A tryptophan on a helix marks this site on a bacterial molybdenum-binding transcriptional regulator, with a tyrosine one turn away and charged side chains around the pair.

Target sequence: MSKASSKTAQLKPRFRITLHGEIALGPGKVDLLEAIGRTGSISAAAREIGLSYRRAWGMVDTMNQCFKSPLVARSKGGAGGGGAELTVLGQGVIDRYRTMETKALKTVQAEWKSLSKHLNTK

Starting minibinder, 67 residues: MKYKKYRVSFKKDPPNNKPFDAYIEDLGKKGLRMIYIDEDGKKRERLLDKKDLEDFKKNGMELELIE

A model of the two together, with the target as the first chain:
């Protein structure tokens, strides 16, 4: 009987928050927000996580429109796509989203372990 | 008079990442409208402001007149 490592099978919550039929927030958008926080630029964030600039720009545009105030603002450093930073709301949104993932995983651990016994981990 | 329409791409996008299904319509006095496919495959429109265009240019925006 082979041993399965925790890395062989994973449960990943993928919450999507919808507003007026649009996806306001989801796993890809939160990944982008975190990358913007690390890099200070939408262009650099897109490159880091493997998105085109066009797609990253659209994701930021959608998020900033869906929330009562922007999640991403232009920073002082750049006029054209060079400077971007998370707002206080943007960081708070990331923190709450990741907390929801953690709590969901904890809540369903018993069911997950029961289900995972049937996965073909060879 | 018809709107001029341009296919838009960005030189800063990753290699092998084909720019596709995004274009800009010149609406004259109303400005420029970008039309693109979002991450969920839905068609979206956004009226661009001057700062958007500055950002696009810094990221290597290229326009190809479609007709």
């Amino acid at each position: 009987m082979s041993k399965a490592s925790s890395k062989t099978a994973q449960l990943k919550p993928r919450f999507r928050i919808t507003l007026h039929g649009e996806i306001a927030l989801g796993p890809g958008k939160v990944d982008l927000l975190e990358a913007i926080g690390r890099t200070g630029s939408i262009s650099a964030a897109a490159r880091e996580i493997g998105l085109s600039y066009r797609r990253a720009w659209g994701m930021v545009d959608t998020m900033n429109q869906c929330f009562k105030s922007p999640l991403v603002a232009r920073s002082k450093g750049g006029a054209g796509g060079g400077g971007a930073e998370l707002t206080v709301l943007g960081q708070g949104v990331i923190d709450r989203y990741r907390t929801m993932e953690t709590k969901a995983l904890k809540t369903v651990q018993a069911e997950w372990k029961s289900l995972s016994k049937h996965l073909n981990t060879k | 008079m018809k709107y001029k329409k341009y296919r838009v791409s960005f030189k800063k996008d990753p290699p092998n990442n084909k720019p596709f299904d995004a274009y800009i319509e010149d609406l004259g006095k109303k400005g420029l409208r970008m039309i693109y496919i979002d991450e969920d495959g839905k068609k979206r429109e956004r009226l661009l402001d001057k700062k958007d265009l500055e950002d696009f240019k810094k990221n290597g925006m290229e326009l190809e007149l479609i007709e």

Nothing here is measured: the structures are computed, and each effect on binding reflects how a structure prediction model judges the interface.

At the start, binder Phe10 lies against target Tyr53 and Arg54, and binder Phe56 against target Tyr53 and Trp57. The binder's Met34, Tyr36, Arg46 and Leu48 also gather around the tryptophan. Salt bridges reach target Glu22, Asp61 and Arg74.

F10Y/P14A/A22E/F56I is a far poorer predicted binder than the starting design. The model cannot place it reliably, so only the old contacts guide interpretation. Both phenylalanines touching target Tyr53 change, one gaining a hydroxyl and the other losing its ring, while a larger, charged residue replaces binder Ala22 against target Arg54. Any of these could disturb the packing.

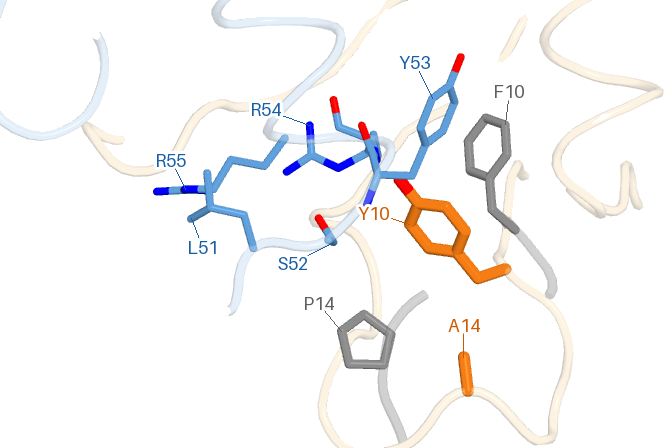
F10Y/P14A overlaid on the earlier pose near target Ser52, Tyr53 and Arg54, with old side chains gray, new ones orange and target residues blue. These views use one predicted model apiece and draw its polar contacts as dashes; the text counts only contacts that most of the models share.

K42G/L48F/F56L is also much less likely to bind, by the model, and its pose is uncertain. Glycine cannot make the side-chain hydrogen bond from binder Lys42 to the backbone of target Gly21. The other mutations exchange a leucine and a phenylalanine beside target Trp57, preserving hydrophobicity but perhaps spoiling the fit.

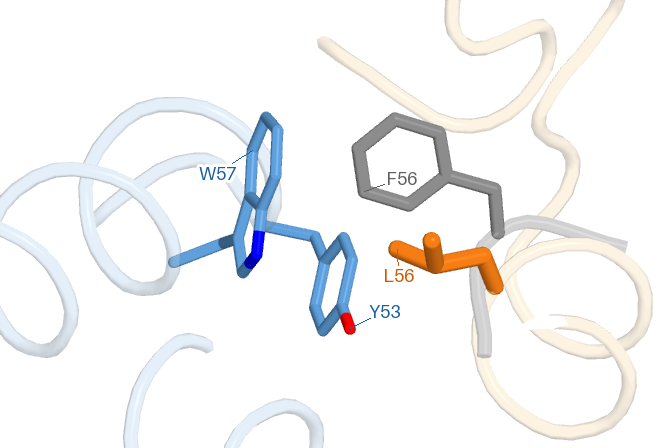
F56L beside target Tyr53 and Trp57.

E39K/R46N/L48F gives a poorer predicted binder, with no dependable placement. Binder Arg46 normally lies along target Trp57 and pairs with Asp61. Short, neutral asparagine is unlikely to do both jobs, though the charge reversal near target Met59 and the bulkier residue 48 may contribute.

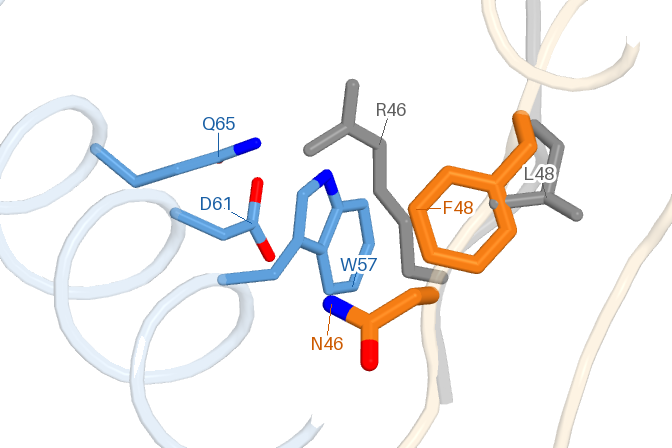
R46N/L48F overlaid on the earlier pose near target Trp57, Asp61 and Gln65.

With P14S/K29E/R46P/D55A, the model finds binding less likely. The pose is unresolved, but the mutations remove the side chains behind salt bridges to target Asp61 and Arg74. Proline may also distort the binder strand at position 46.

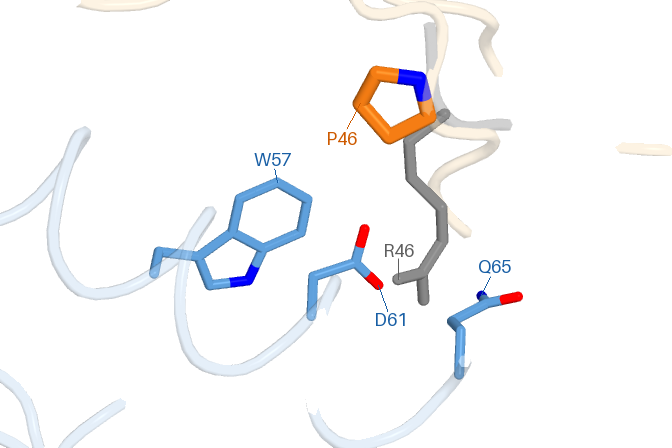
R46P overlaid on the earlier pose near target Trp57, Asp61 and Gln65.

F20Y/D55E/F56K is a much poorer predicted binder, and the starting design stays in place. No trustworthy complex emerges. A plausible cost is the charged lysine where binder Phe56 meets the rings of target Tyr53 and Trp57.

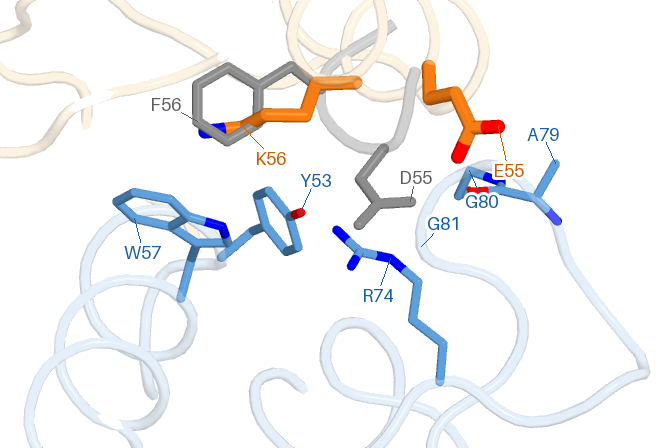
D55E/F56K overlaid on the earlier pose near target Tyr53, Trp57 and Arg74.

N17D/F20S/D55E is far more likely to bind, by the model, and becomes the best design so far. Binder Asp55 pairs with target Arg74, whereas the longer Glu55 rests against target Tyr53 and hydrogen-bonds to it. Binder residues 17 and 20 give up faint contacts with target Ser52 and Arg54, and binder Pro14 settles against that serine. The extra reach of glutamate may help, but D55E also appears in the previous mutant, so it does not guarantee a gain.

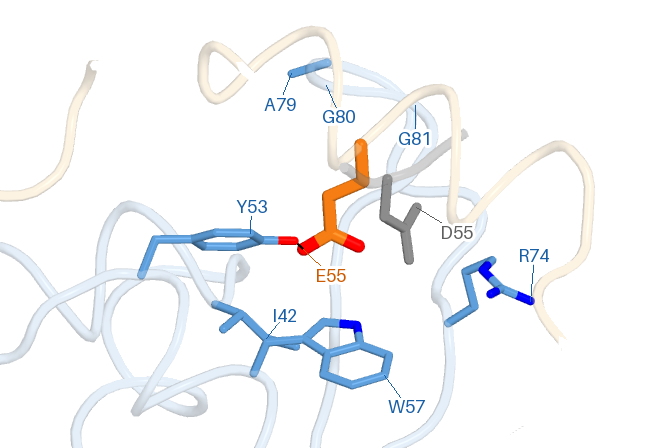
D55E among target Ile42, Tyr53, Trp57 and Arg74.

K18R/E45S/K51L/K58A makes a better predicted binder, and all four mutations carry forward. Binder Leu51 lies against target Arg74 as the lysine did, but without a positive charge, which may relieve repulsion. Binder Asp52 gains a hydrogen bond to target Trp57. The other three mutated positions have little or no target contact before or after.

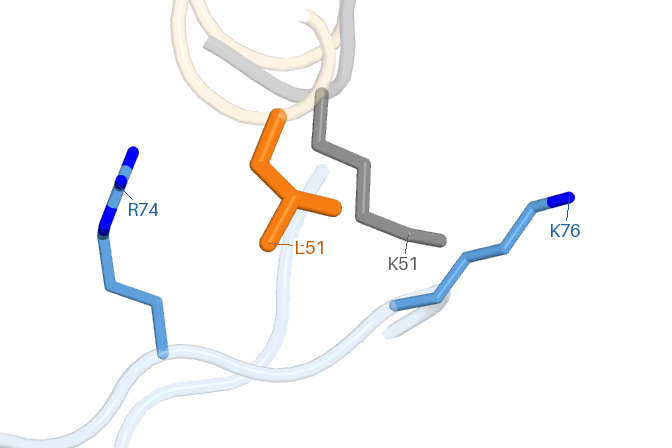
K51L beside target Arg74 and Lys76.

For F10M/Y36N/D49E, the modelled likelihood of binding drops sharply. In the best design so far, binder Tyr36 spans target Arg54, Trp57, Gly58 and Asp61, hydrogen-bonding to Asp61, Thr62 and the Gly58 backbone. The smaller Asn36 only grazes the target. Binder Met10 likewise just brushes target Tyr53 and Arg54, and Glu49 loses the salt bridge of Asp49 to target Arg74. New contacts from binder Arg44 and Glu55 apparently do not compensate.

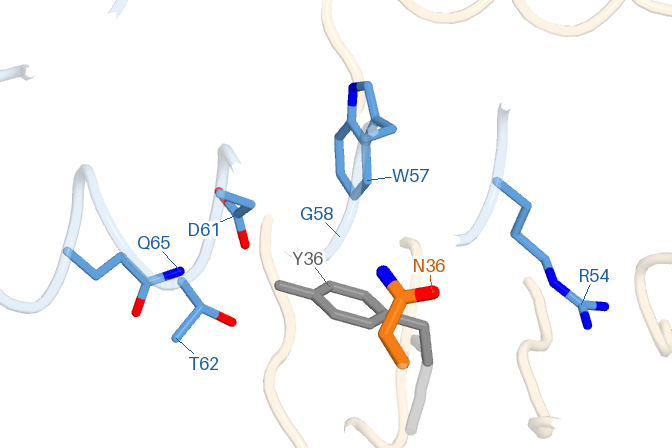
Y36N near target Arg54, Trp57, Gly58, Asp61 and Thr62.

D21E/D40L/R46Y comes out a far poorer predicted binder, without a reliable pose. Tyrosine cannot replace the charge pairing of binder Arg46 with target Asp61, and leucine cannot make the hydrogen bond from binder Asp40 to the target's Ile23 backbone. Lengthening binder Asp21 might also upset its salt bridge to target Arg54.

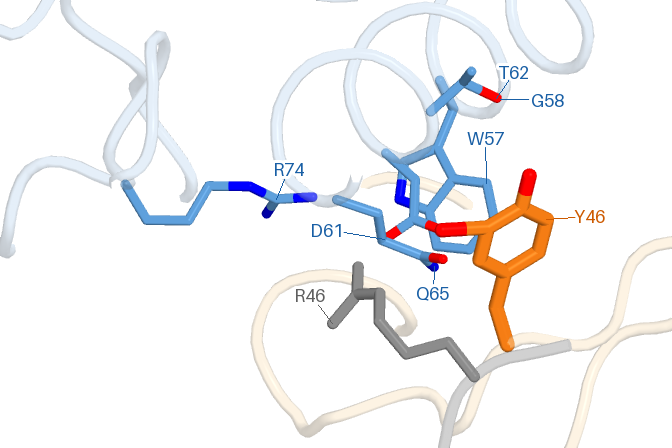
R46Y near target Trp57, Asp61 and Arg74.

The model rates Y36E/E39L/D49E/E55K much less likely to bind and cannot settle its position. Glutamate at binder position 36 removes a broadly packed ring and could put like charges together near target Asp61. The mutant also lacks the carboxylates through which binder Glu39 and Glu55 engage target Arg55 and Tyr53, respectively.

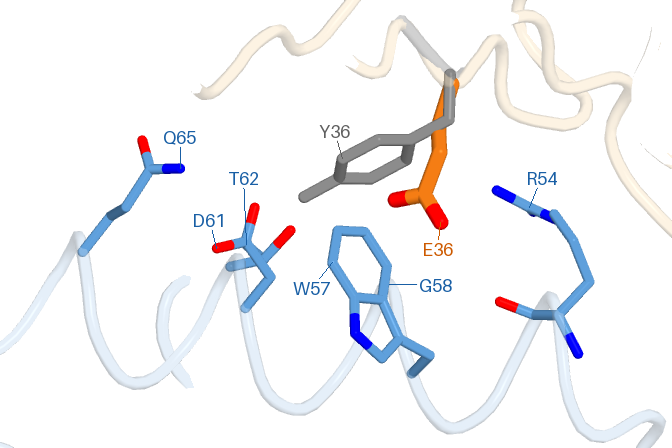
Y36E overlaid on the earlier pose near target Trp57, Gly58, Asp61 and Thr62.

D17M/S20F/L51E/N59R yields a much poorer predicted binder of uncertain geometry. Binder Asn59 hydrogen-bonds to target Ser43 and touches Tyr53, in a space that may not suit a long arginine. The mutant also restores bulk at binder position 20 and removes Leu51 from beside target Arg74, so the cause cannot be singled out.

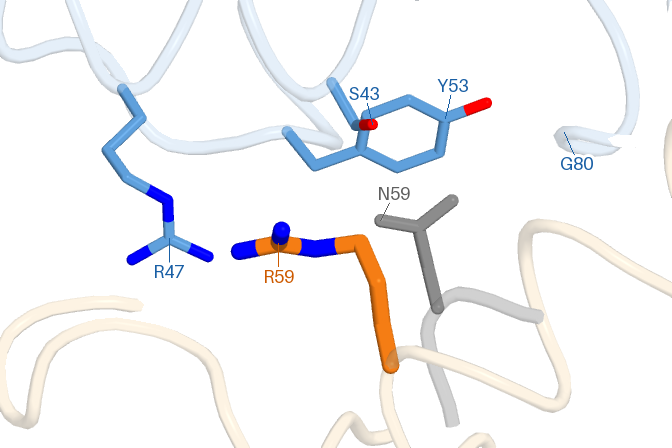
N59R near target Ser43, Arg47 and Tyr53.

F10R/I37V/L51Y is far less likely to bind, by the model, which offers no firm pose. Arginine at binder position 10 would replace aromatic packing with a positive charge beside target Arg54, a plausible source of repulsion. Binder Ile37 bonds to that arginine through its backbone, which valine retains, while Tyr51 might crowd target Arg74.

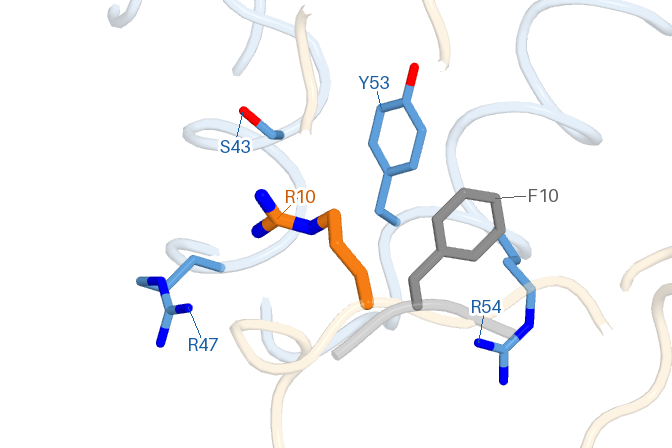
F10R near target Arg47, Tyr53 and Arg54.

D13S/D52Y/N59F produces a far poorer predicted binder, and its new contacts are too uncertain to read. All three original side chains make polar contacts: binder Asp13 with the backbone of target Tyr53 and Arg54, Asp52 with target Trp57 and Arg74, and Asn59 with target Ser43. Large rings probably substitute badly for compact hydrogen-bonding groups here.

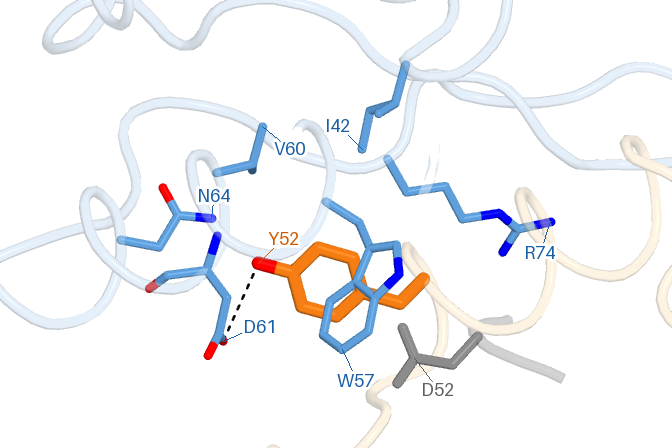
D52Y near target Trp57, Asp61 and Arg74.

P15E/E25R/L32I is more likely to bind, by the model, and becomes the best design so far. None of these positions holds a steady target contact before or after, so direct contacts do not explain the gain. The pose shifts: binder Asp13 leaves target Ser52 and Tyr53, binder Asn16 meets the serine, and target Arg54 gains packing from binder Asp17 and a hydrogen bond with the Val8 backbone.

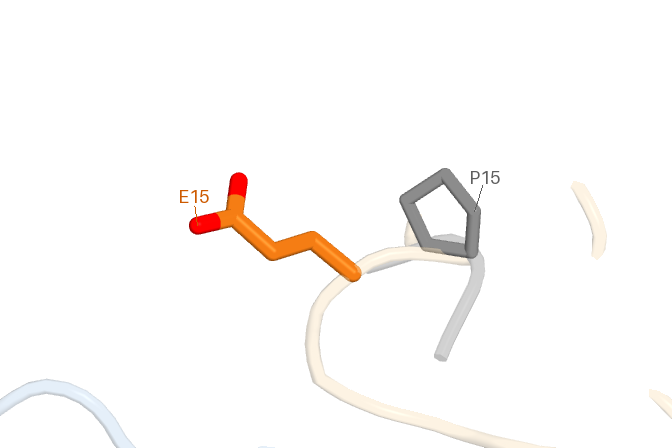
P15E, with no target residue close enough to draw.

E39I/L51I/F56Y is a much poorer predicted binder, which the model fails to place with confidence. Isoleucine cannot keep the salt bridge from binder Glu39 to target Arg55. The other mutations look mild, but a new hydroxyl near target Tyr53 and Trp57, or altered branching against target Arg74, may be hard to accommodate.

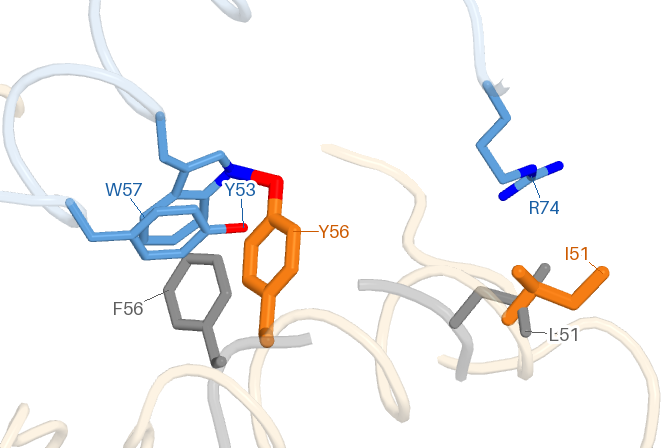
F56Y/L51I near target Tyr53, Trp57 and Arg74.

R18K/E39I/R46K makes binding far less likely in the model. Binder Lys46 keeps the salt bridge to target Asp61 but loses the arginine's packing on Trp57 and Gly58 and its hydrogen bonds to Thr62 and the Gly58 backbone. This suggests that the flat guanidinium group supplies more than charge. Binder Ile39 still touches target Arg55 but forms no ion pair, and a new backbone hydrogen bond from binder Lys18 to target Arg54 does not rescue the mutant.

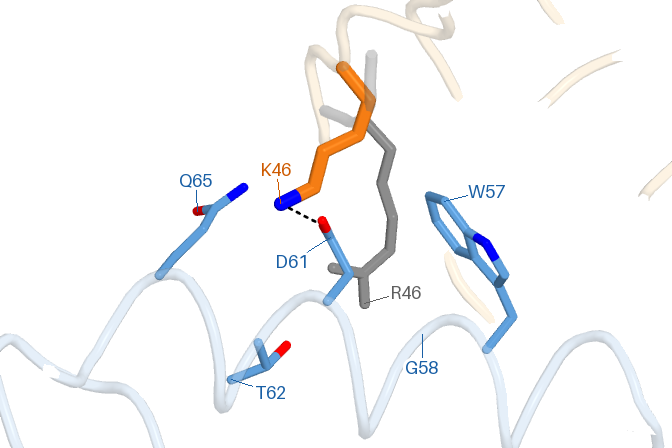
R46K near target Trp57, Gly58, Asp61 and Thr62.

R18K/S20N/F56M is a far poorer predicted binder as well. Binder Met56 reaches target Trp57 but not Tyr53, whereas phenylalanine spans both. Target Arg54 again bonds to the binder's Lys18 backbone, yet loses its hydrogen bond with binder Ser20 and its salt bridge with Asp17. Either set of losses could matter.

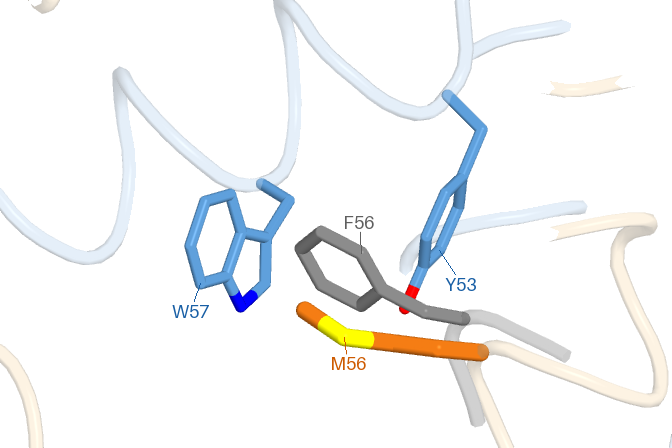
F56M beside target Tyr53 and Trp57.

By the model, N16F/D40N/R46Q/E55Q is much less likely to bind, and its placement is doubtful. Neutral amides cannot form the salt bridges from binder Asp40 to target Arg55 and from binder Arg46 to target Asp61. Binder Gln55 could in principle still hydrogen-bond to target Tyr53, while Phe16 adds bulk beside target Ser52.

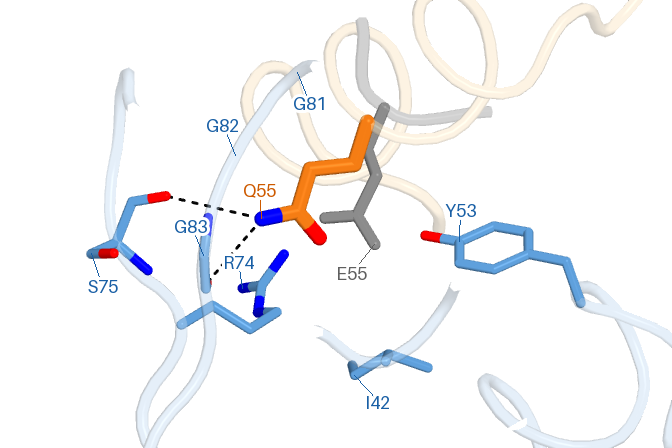
E55Q near target Tyr53, Arg74 and Gly82.

The best design overall combines N17D/F20S/D55E, K18R/E45S/K51L/K58A and P15E/E25R/L32I. It is a far better predicted binder than the start, with a confidently modelled interface.

Final sequence: MKYKKYRVSFKKDPENDRPSDAYIRDLGKKGIRMIYIDEDGKKRSRLLDKLDLEEFKANGMELELIE

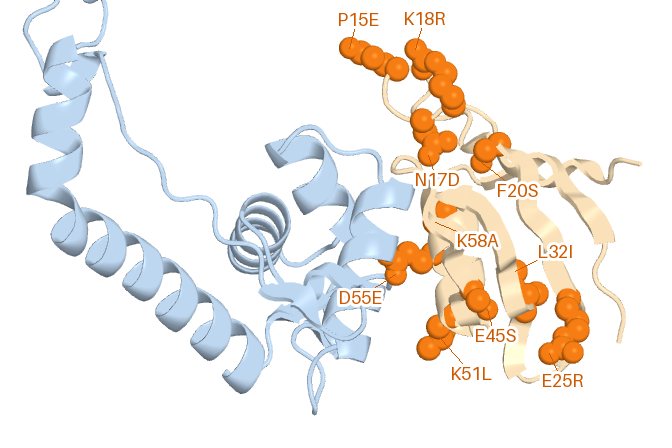
The whole final complex, with the target pale blue, the binder pale orange and side chains that differ from the start as orange spheres.

The predictions favor a hydrophobic center on target Tyr53 and Trp57, built from binder Phe10, Leu48 and Phe56. Beside it, they favor arginine at binder position 46, which both covers the tryptophan and pairs with target Asp61. Every mutant that replaces one of these four fares worse, although mutations always come in groups and individual roles remain inferred. Binder Tyr36 packs broadly in earlier poses but is not among the final contacts.

Around that center, the model prefers well-matched polar groups on the binder: Glu55 and Asn59 for target Tyr53 and Ser43, Asp17 and a small Ser20 for target Arg54, Glu39 and Asp40 for target Arg55, and Lys42 and Arg44 for target Glu22. Target Arg74 is best met by binder Asp49 and Asp52 with an uncharged Leu51. The predictions argue against adding charge or hydroxyls at the central phenylalanines, swapping them for aliphatic residues, neutralizing the salt bridges of this final interface, or putting bulky side chains at the compact polar positions 52 and 59.